# Mutating a minibinder against a YdhG-like domain

The target was a bacterial YdhG-like domain-containing protein.

Target sequence: MVQSKAKTIPSYLKEITPQNKKLIQEVREVILKNIDPLFEENMNWGMISYEIPLKIYPDTYNKKPLMYMALAAQKNNISLYLMCTYQNEKLNDQLLKGFDNIDKKPNMGKSCIRFKQTEDIPLKVIGKIIKKITLKKFIKNFEEAISSKIRNCD

Starting binder sequence: MSKFDKDVIDELKQNYGVEEKEIRKLIKKIKKRPDAELIIENYENLFINMGQFLEEAQAVLNQ

All structures and effects described here were derived from computational predictions, not from measurements.

## N42→L

Binder N42, in helix 3, lay against target Y61. With N42→L, predicted binding was essentially flat. Leucine kept the contact, so a more hydrophobic side chain apparently offered little here. The starting sequence remained the working design, the best so far and the parent of each new variant.

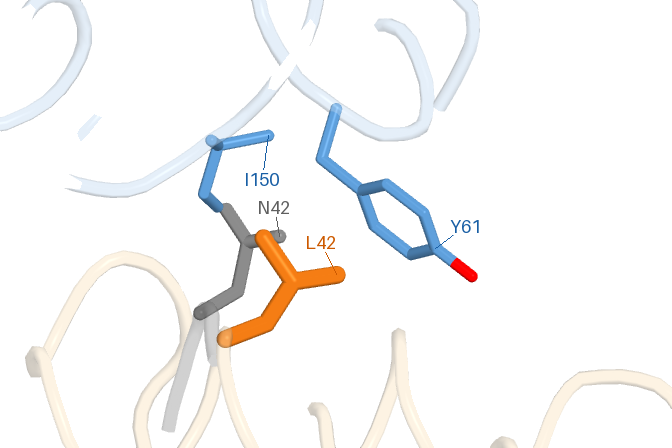
N42→L near target Y61 and I150, with the old side chain gray, the new one orange and target residues blue. Dashes in these pictures mark polar contacts in a single prediction; only those that persist from model to model count as bonds in the text.

## F47→W

F47, in a binder loop, rested on target F142, A145 and I146. The F47→W variant was predicted to bind about as tightly as the working design and was not kept. Tryptophan covered the same hydrophobic patch, which seemed to accept a larger ring without rewarding it.

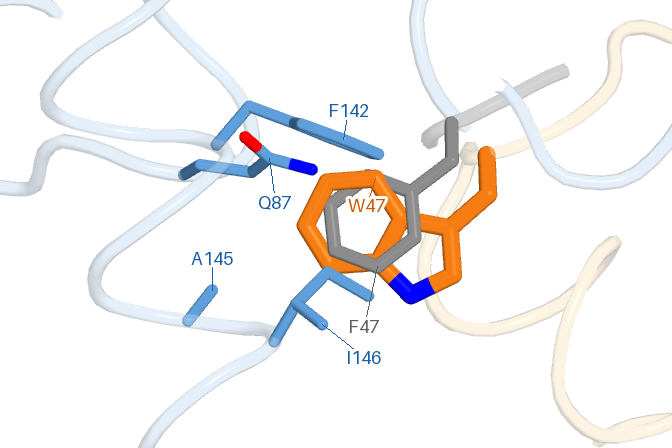
F47→W with target Q87, F142, A145 and I146.

## E56→K

Binder E56, in helix 4, only grazed target Y61 and N62. E56→K rendered the binder far less potent in the prediction, and no reliable bound arrangement emerged. Losing the negative charge may have mattered, since target K64 was close enough to pair with neighboring binder E55.

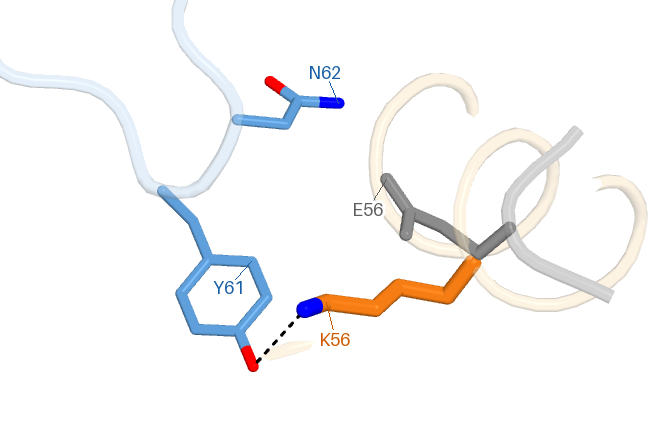
E56→K beside target Y61 and N62.

## E11→V

Binder E11, in helix 1, leaned against target Y81 and hydrogen-bonded to it. With E11→V, predicted binding fell, and the binder's placement became uncertain. Valine cannot form side-chain hydrogen bonds, so the loss of glutamate's polar tip was a plausible cause.

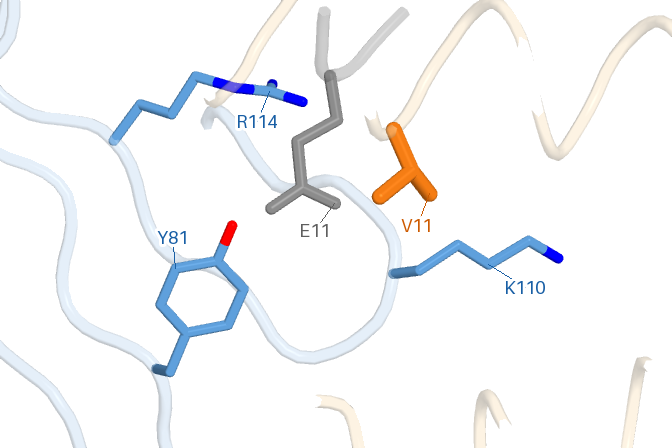
E11→V with target Y81, K110 and R114.

## E56→F

This variant put an aromatic ring in place of binder E56, at the fringe of target Y61 and N62. It was predicted to bind far more loosely, with no dependable docking geometry. Since lysine and phenylalanine both fared badly, the acid itself probably contributed more than its slight contacts suggested.

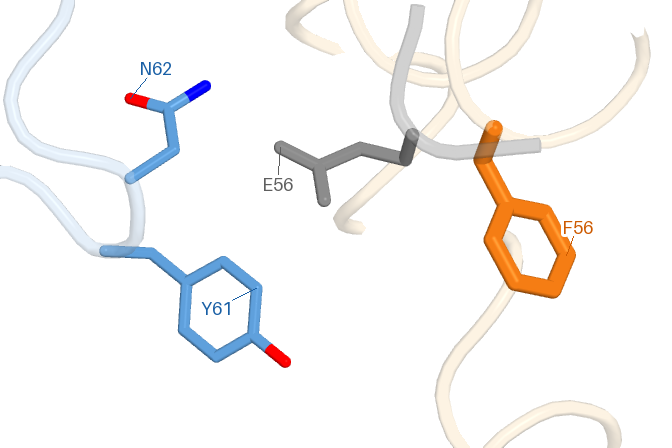
E56→F beside target Y61 and N62.

## D10→P

Binder D10, in helix 1, formed a salt bridge with target R114. D10→P left the binder with much lower predicted potency and no well-defined position. Besides removing the charge, proline lacks the backbone NH that a helix needs, and it probably distorted this one.

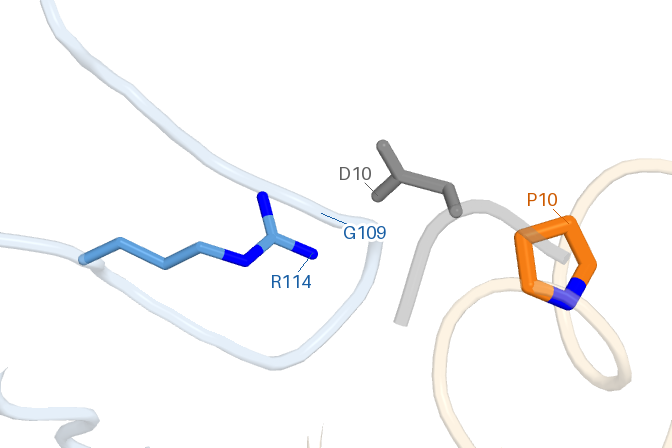
D10→P near target G109 and R114.

## L46→G/F47→K/E55→Q

Binder loop residue L46 touched target M83, Y86, K110 and S111, while F47 covered the target's F142 patch. In binder helix 4, E55 paired with target K64. Predicted binding dropped sharply, and the complex could not be modelled reliably. Removing hydrophobic side chains and a salt bridge together was probably too costly, though no single mutation could be blamed.

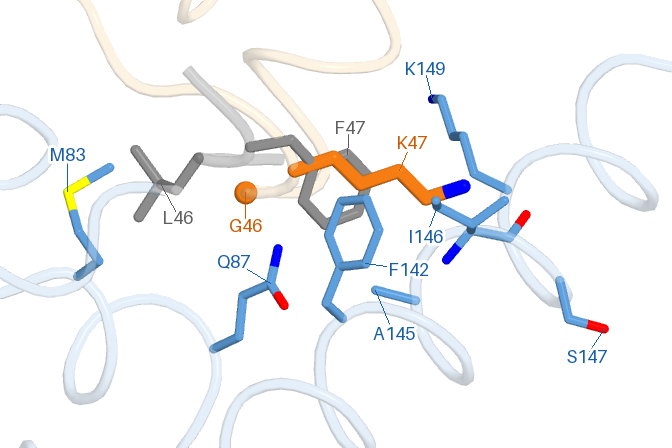
F47→K and L46→G laid onto the earlier design's pose, near target M83, Y86's neighbor Q87, F142 and I146.

## D10→Q/Q14→Y/F47→Y

Binder D10 paired with target R114. Q14, a helical turn away, also touched R114 and made a backbone hydrogen bond with target N76, while binder F47 lay on the hydrophobic patch. The variant was predicted to bind more loosely.

Q10 merely brushed R114, Y14 lost the N76 bond, and Y47 lost target A145. Binder N15 also stopped resting against R114. A weakened network around this arginine may explain the decline, but the mutations were not separated.

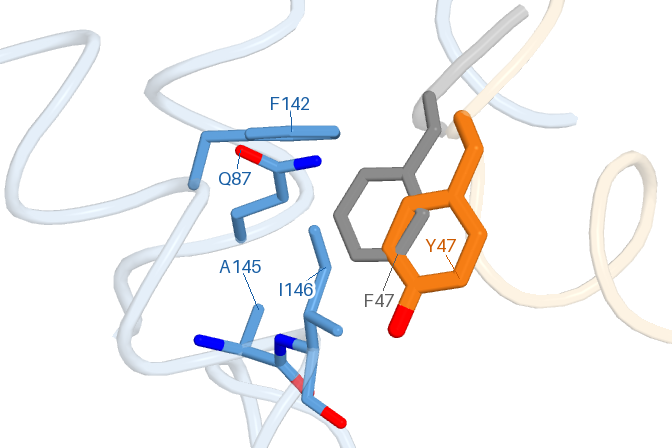
F47→Y with target Q87, F142, A145 and I146.

## E11→Y

Here tyrosine replaced binder E11, the hydrogen-bonding partner of target Y81. The mutation rendered the binder much less potent in the model and left its placement unresolved. Together with the valine result, this suggested a need for a flexible, acidic side chain near target K110 and R114.

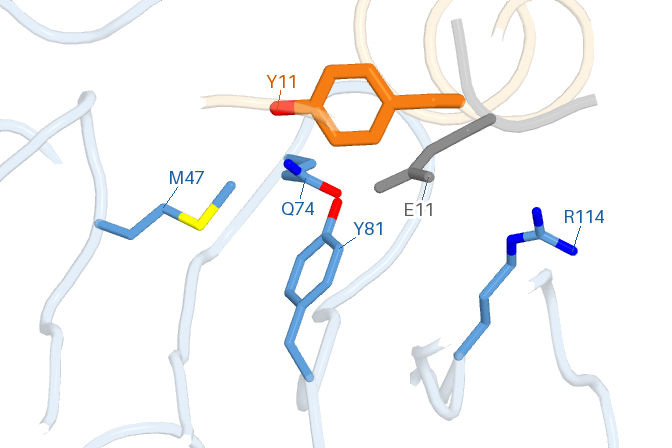
E11→Y laid onto the earlier design's pose, with target M47, Q74, Y81 and R114.

## N42→S

Binder N42, which rested against target Y61, was shortened to serine. Predicted binding stayed level, and the working design was retained. Serine still reached Y61, as leucine had, so this contact appeared undemanding.

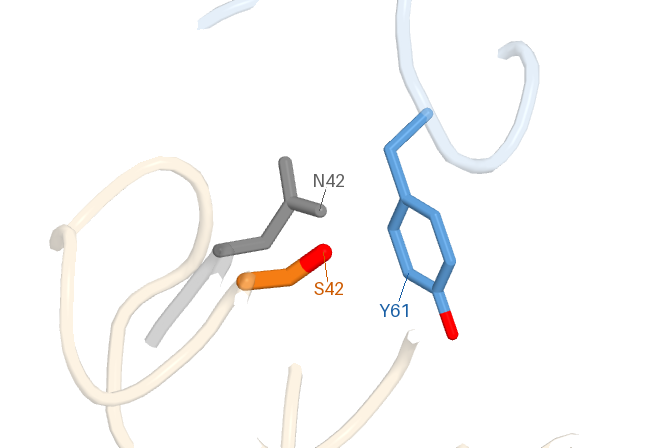
N42→S beside target Y61.

## D7→E/N42→Y/F47→Y

Binder D7, in helix 1, formed a salt bridge with target K110. Binder N42 touched target Y61, and F47 covered the hydrophobic patch. The variant was expected to bind much like the working design and was set aside.

E7 touched K110 without the salt bridge, and binder K3 no longer sat close to that like charge. Y42 kept Y61, while Y47 added hydrogen bonds to the backbone of target A145 and I146. Gains and losses may have cancelled.

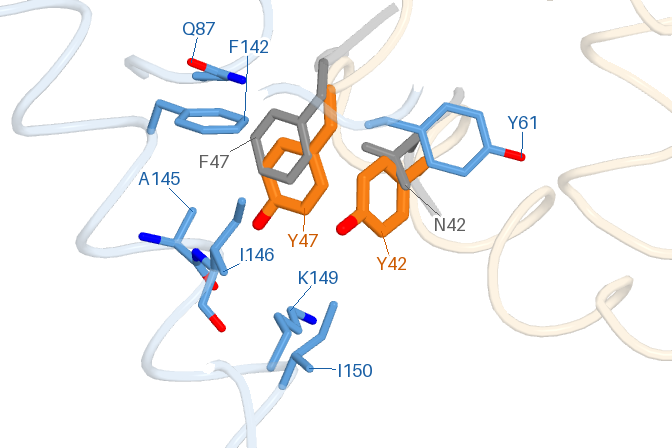
F47→Y and N42→Y near target Y61, F142, A145 and I146.

## D7→R

This mutation reversed the charge of binder D7, the salt-bridge partner of target K110. Predicted potency fell steeply, and no trustworthy complex emerged. Arginine was probably repelled by the lysine, whereas glutamate had preserved the negative charge.

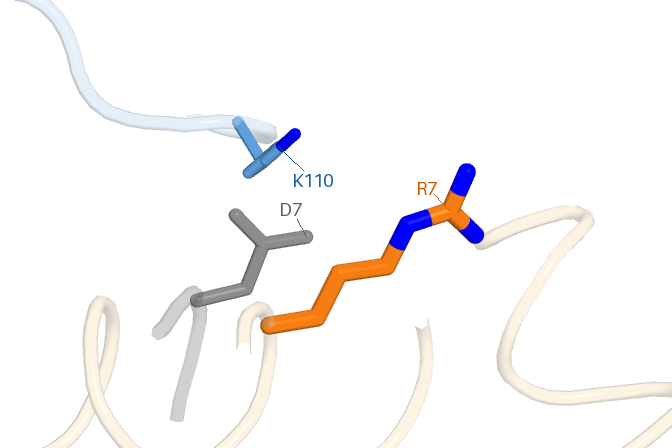
D7→R beside target K110.

## E37→D/I39→A/Y43→M

In binder helix 3, E37 had no lasting target contact, I39 skimmed target Y61, and Y43 lay against target K110. Predicted binding went far down, with no settled binding mode. Losing the aromatic contact or loosening the binder's own packing could have been responsible.

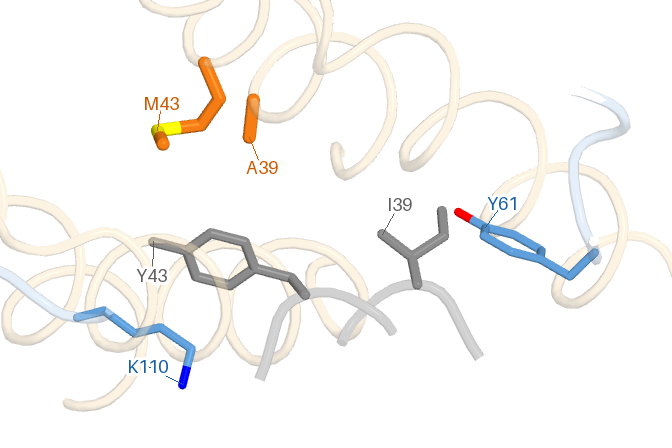
Y43→M and I39→A laid onto the earlier design's pose, with target Y61 and K110.

## L54→F

Binder L54, in helix 4, made glancing contact with target Q3. The L54→F variant was predicted to bind about as tightly as its parent and was not adopted. The ring only brushed target M1, Q3 and Y81. Binder V18 gained contact with target M1, and binder Q52 with target N62 and K64, without evident benefit.

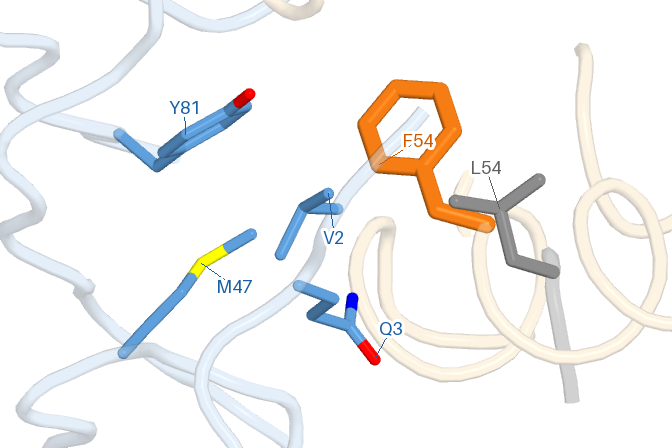
L54→F with target V2, Q3, M47 and Y81.

## A36→G

Binder A36, in helix 3, had no persistent contact with the target. A36→G rendered the binder more potent in the prediction and gave the new working design. Glycine made no lasting contact either, so any explanation was indirect, perhaps added backbone freedom near the start of the helix.

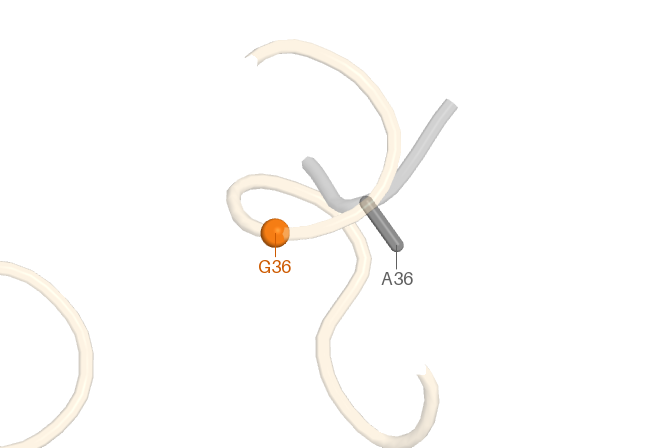
A36→G with the old binder laid onto the new pose and no target residue close enough to draw.

## N15→E/N42→L/L46→F

Binder N15, in helix 1, hydrogen-bonded to target Q74, S79, Y81 and R114, and through its backbone to target K75 and N76. Binder N42 touched target Y61, and L46 touched target M83, Y86, K110 and S111. Predicted binding went down relative to the working design.

E15 gained a salt bridge with R114, but binder D10 lost its own, and binder E11 left Y81. L42 kept Y61. F46 exchanged M83 and S111 for target Q87, with which it made a backbone hydrogen bond. The contacts did not single out a cause.

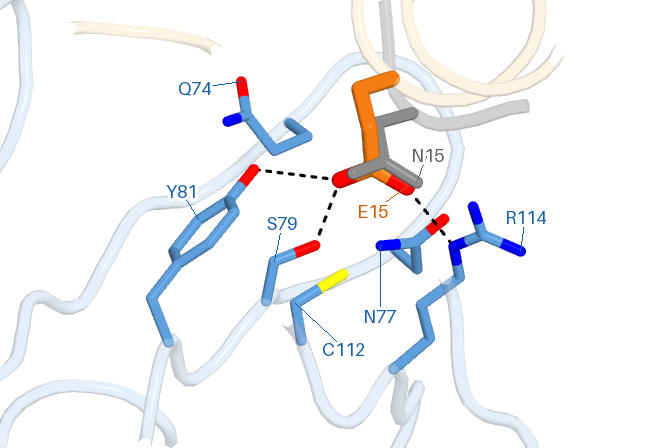
N15→E with target Q74, N77, S79, Y81, C112 and R114.

## F47→H

Binder F47 still covered target F142, A145 and I146. The F47→H variant was predicted to bind about as well as the working design, which stayed unchanged. Histidine left that patch for target Y86 and Q87, suggesting that a ring here could find alternative partners.

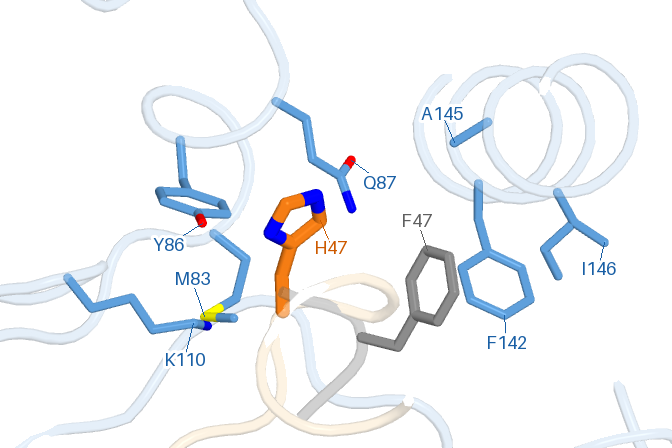
F47→H with target Y86, Q87, F142, A145 and I146.

## N15→E/R33→K/L46→F

Binder N15 bonded to the polar cluster around target R114, and L46 lay by target M83 and Y86. R33, in a binder loop, had no stable target contact. Together the mutations raised predicted potency, and all three entered the working design.

E15 again took over the R114 salt bridge from D10, F46 met target Y86, Q87 and K110, and K33 stayed clear of the target. Binder E11 again left target Y81, but this time touched K110 and hydrogen-bonded to its backbone, which may have compensated. Yet N15→E/L46→F had fared worse alongside N42→L, itself neutral earlier, so no mutation could take individual credit.

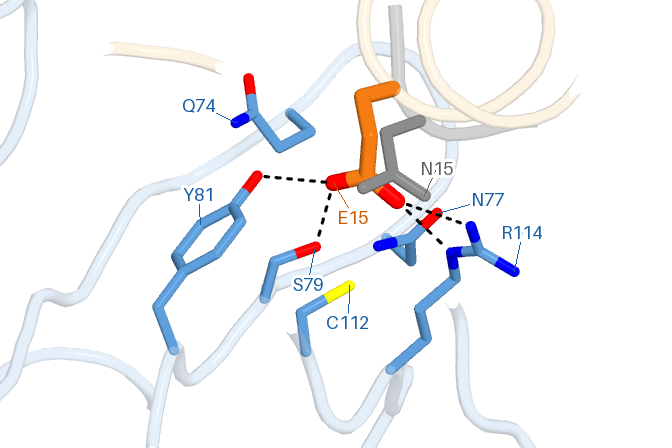
N15→E among target Q74, N77, S79, Y81, C112 and R114.

## N62→G

The binder's own N62, near its C terminus, made no sustained target contact. With N62→G, predicted binding went up, and the mutation was kept. Glycine also stayed off the target, so the effect was presumably indirect. Binder D10 regained its salt bridge with target R114, and binder E11 reached target S111 while losing its bond to the K110 backbone. Binder L26 lost contact with target M1.

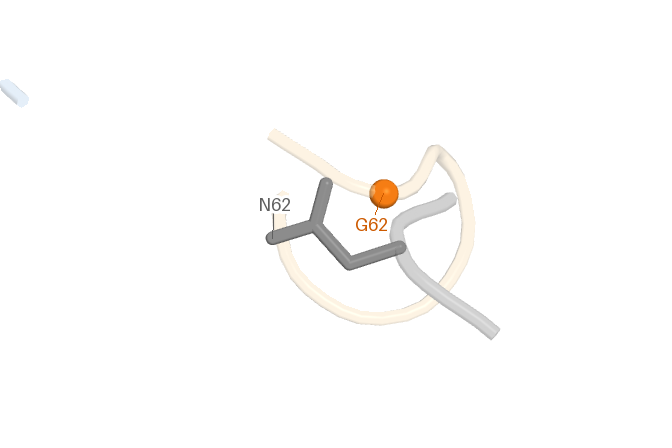
N62→G, with no target residue close enough to draw.

## The final design

The best design carried N15→E/R33→K/A36→G/L46→F/N62→G. Its interface was modelled confidently, and its predicted binding was far better than that of the starting binder.

Final binder sequence: MSKFDKDVIDELKQEYGVEEKEIRKLIKKIKKKPDGELIIENYENFFINMGQFLEEAQAVLGQ

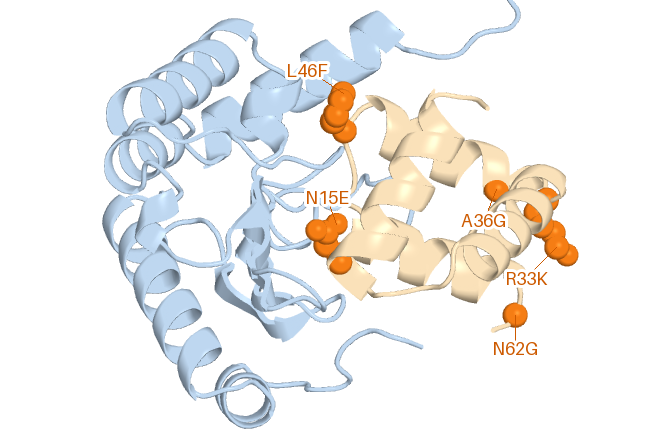
The final complex, with the target pale blue, the binder pale orange and side chains that differ from the start as orange spheres.

## What the target wants from a binder

The predictions favored an acidic face on binder helix 1. In the final model, D7 lay against target K110, E11 hydrogen-bonded to target S111, and D10 and E15 both paired with target R114. They also favored glutamate at binder position 56, which ultimately formed a salt bridge with target K64 and a hydrogen bond with target N62.

The binder's central loop supplied the main hydrophobic contacts, with F46 against target M83, Y86 and Q87, and F47 against target F142, A145 and I146. Several kinds of ring were tolerated at position 47, and both small and larger side chains at position 42. F46 and E15 were supported only in combination. Glycine was favored at positions 36 and 62, away from the target.

The predictions argued against a positive charge at binder position 7, proline at position 10, and replacing E11 or E56 with the non-acidic residues tried. They also disfavored combinations that stripped the large side chains from positions 46 and 47, or trimmed I39 and Y43.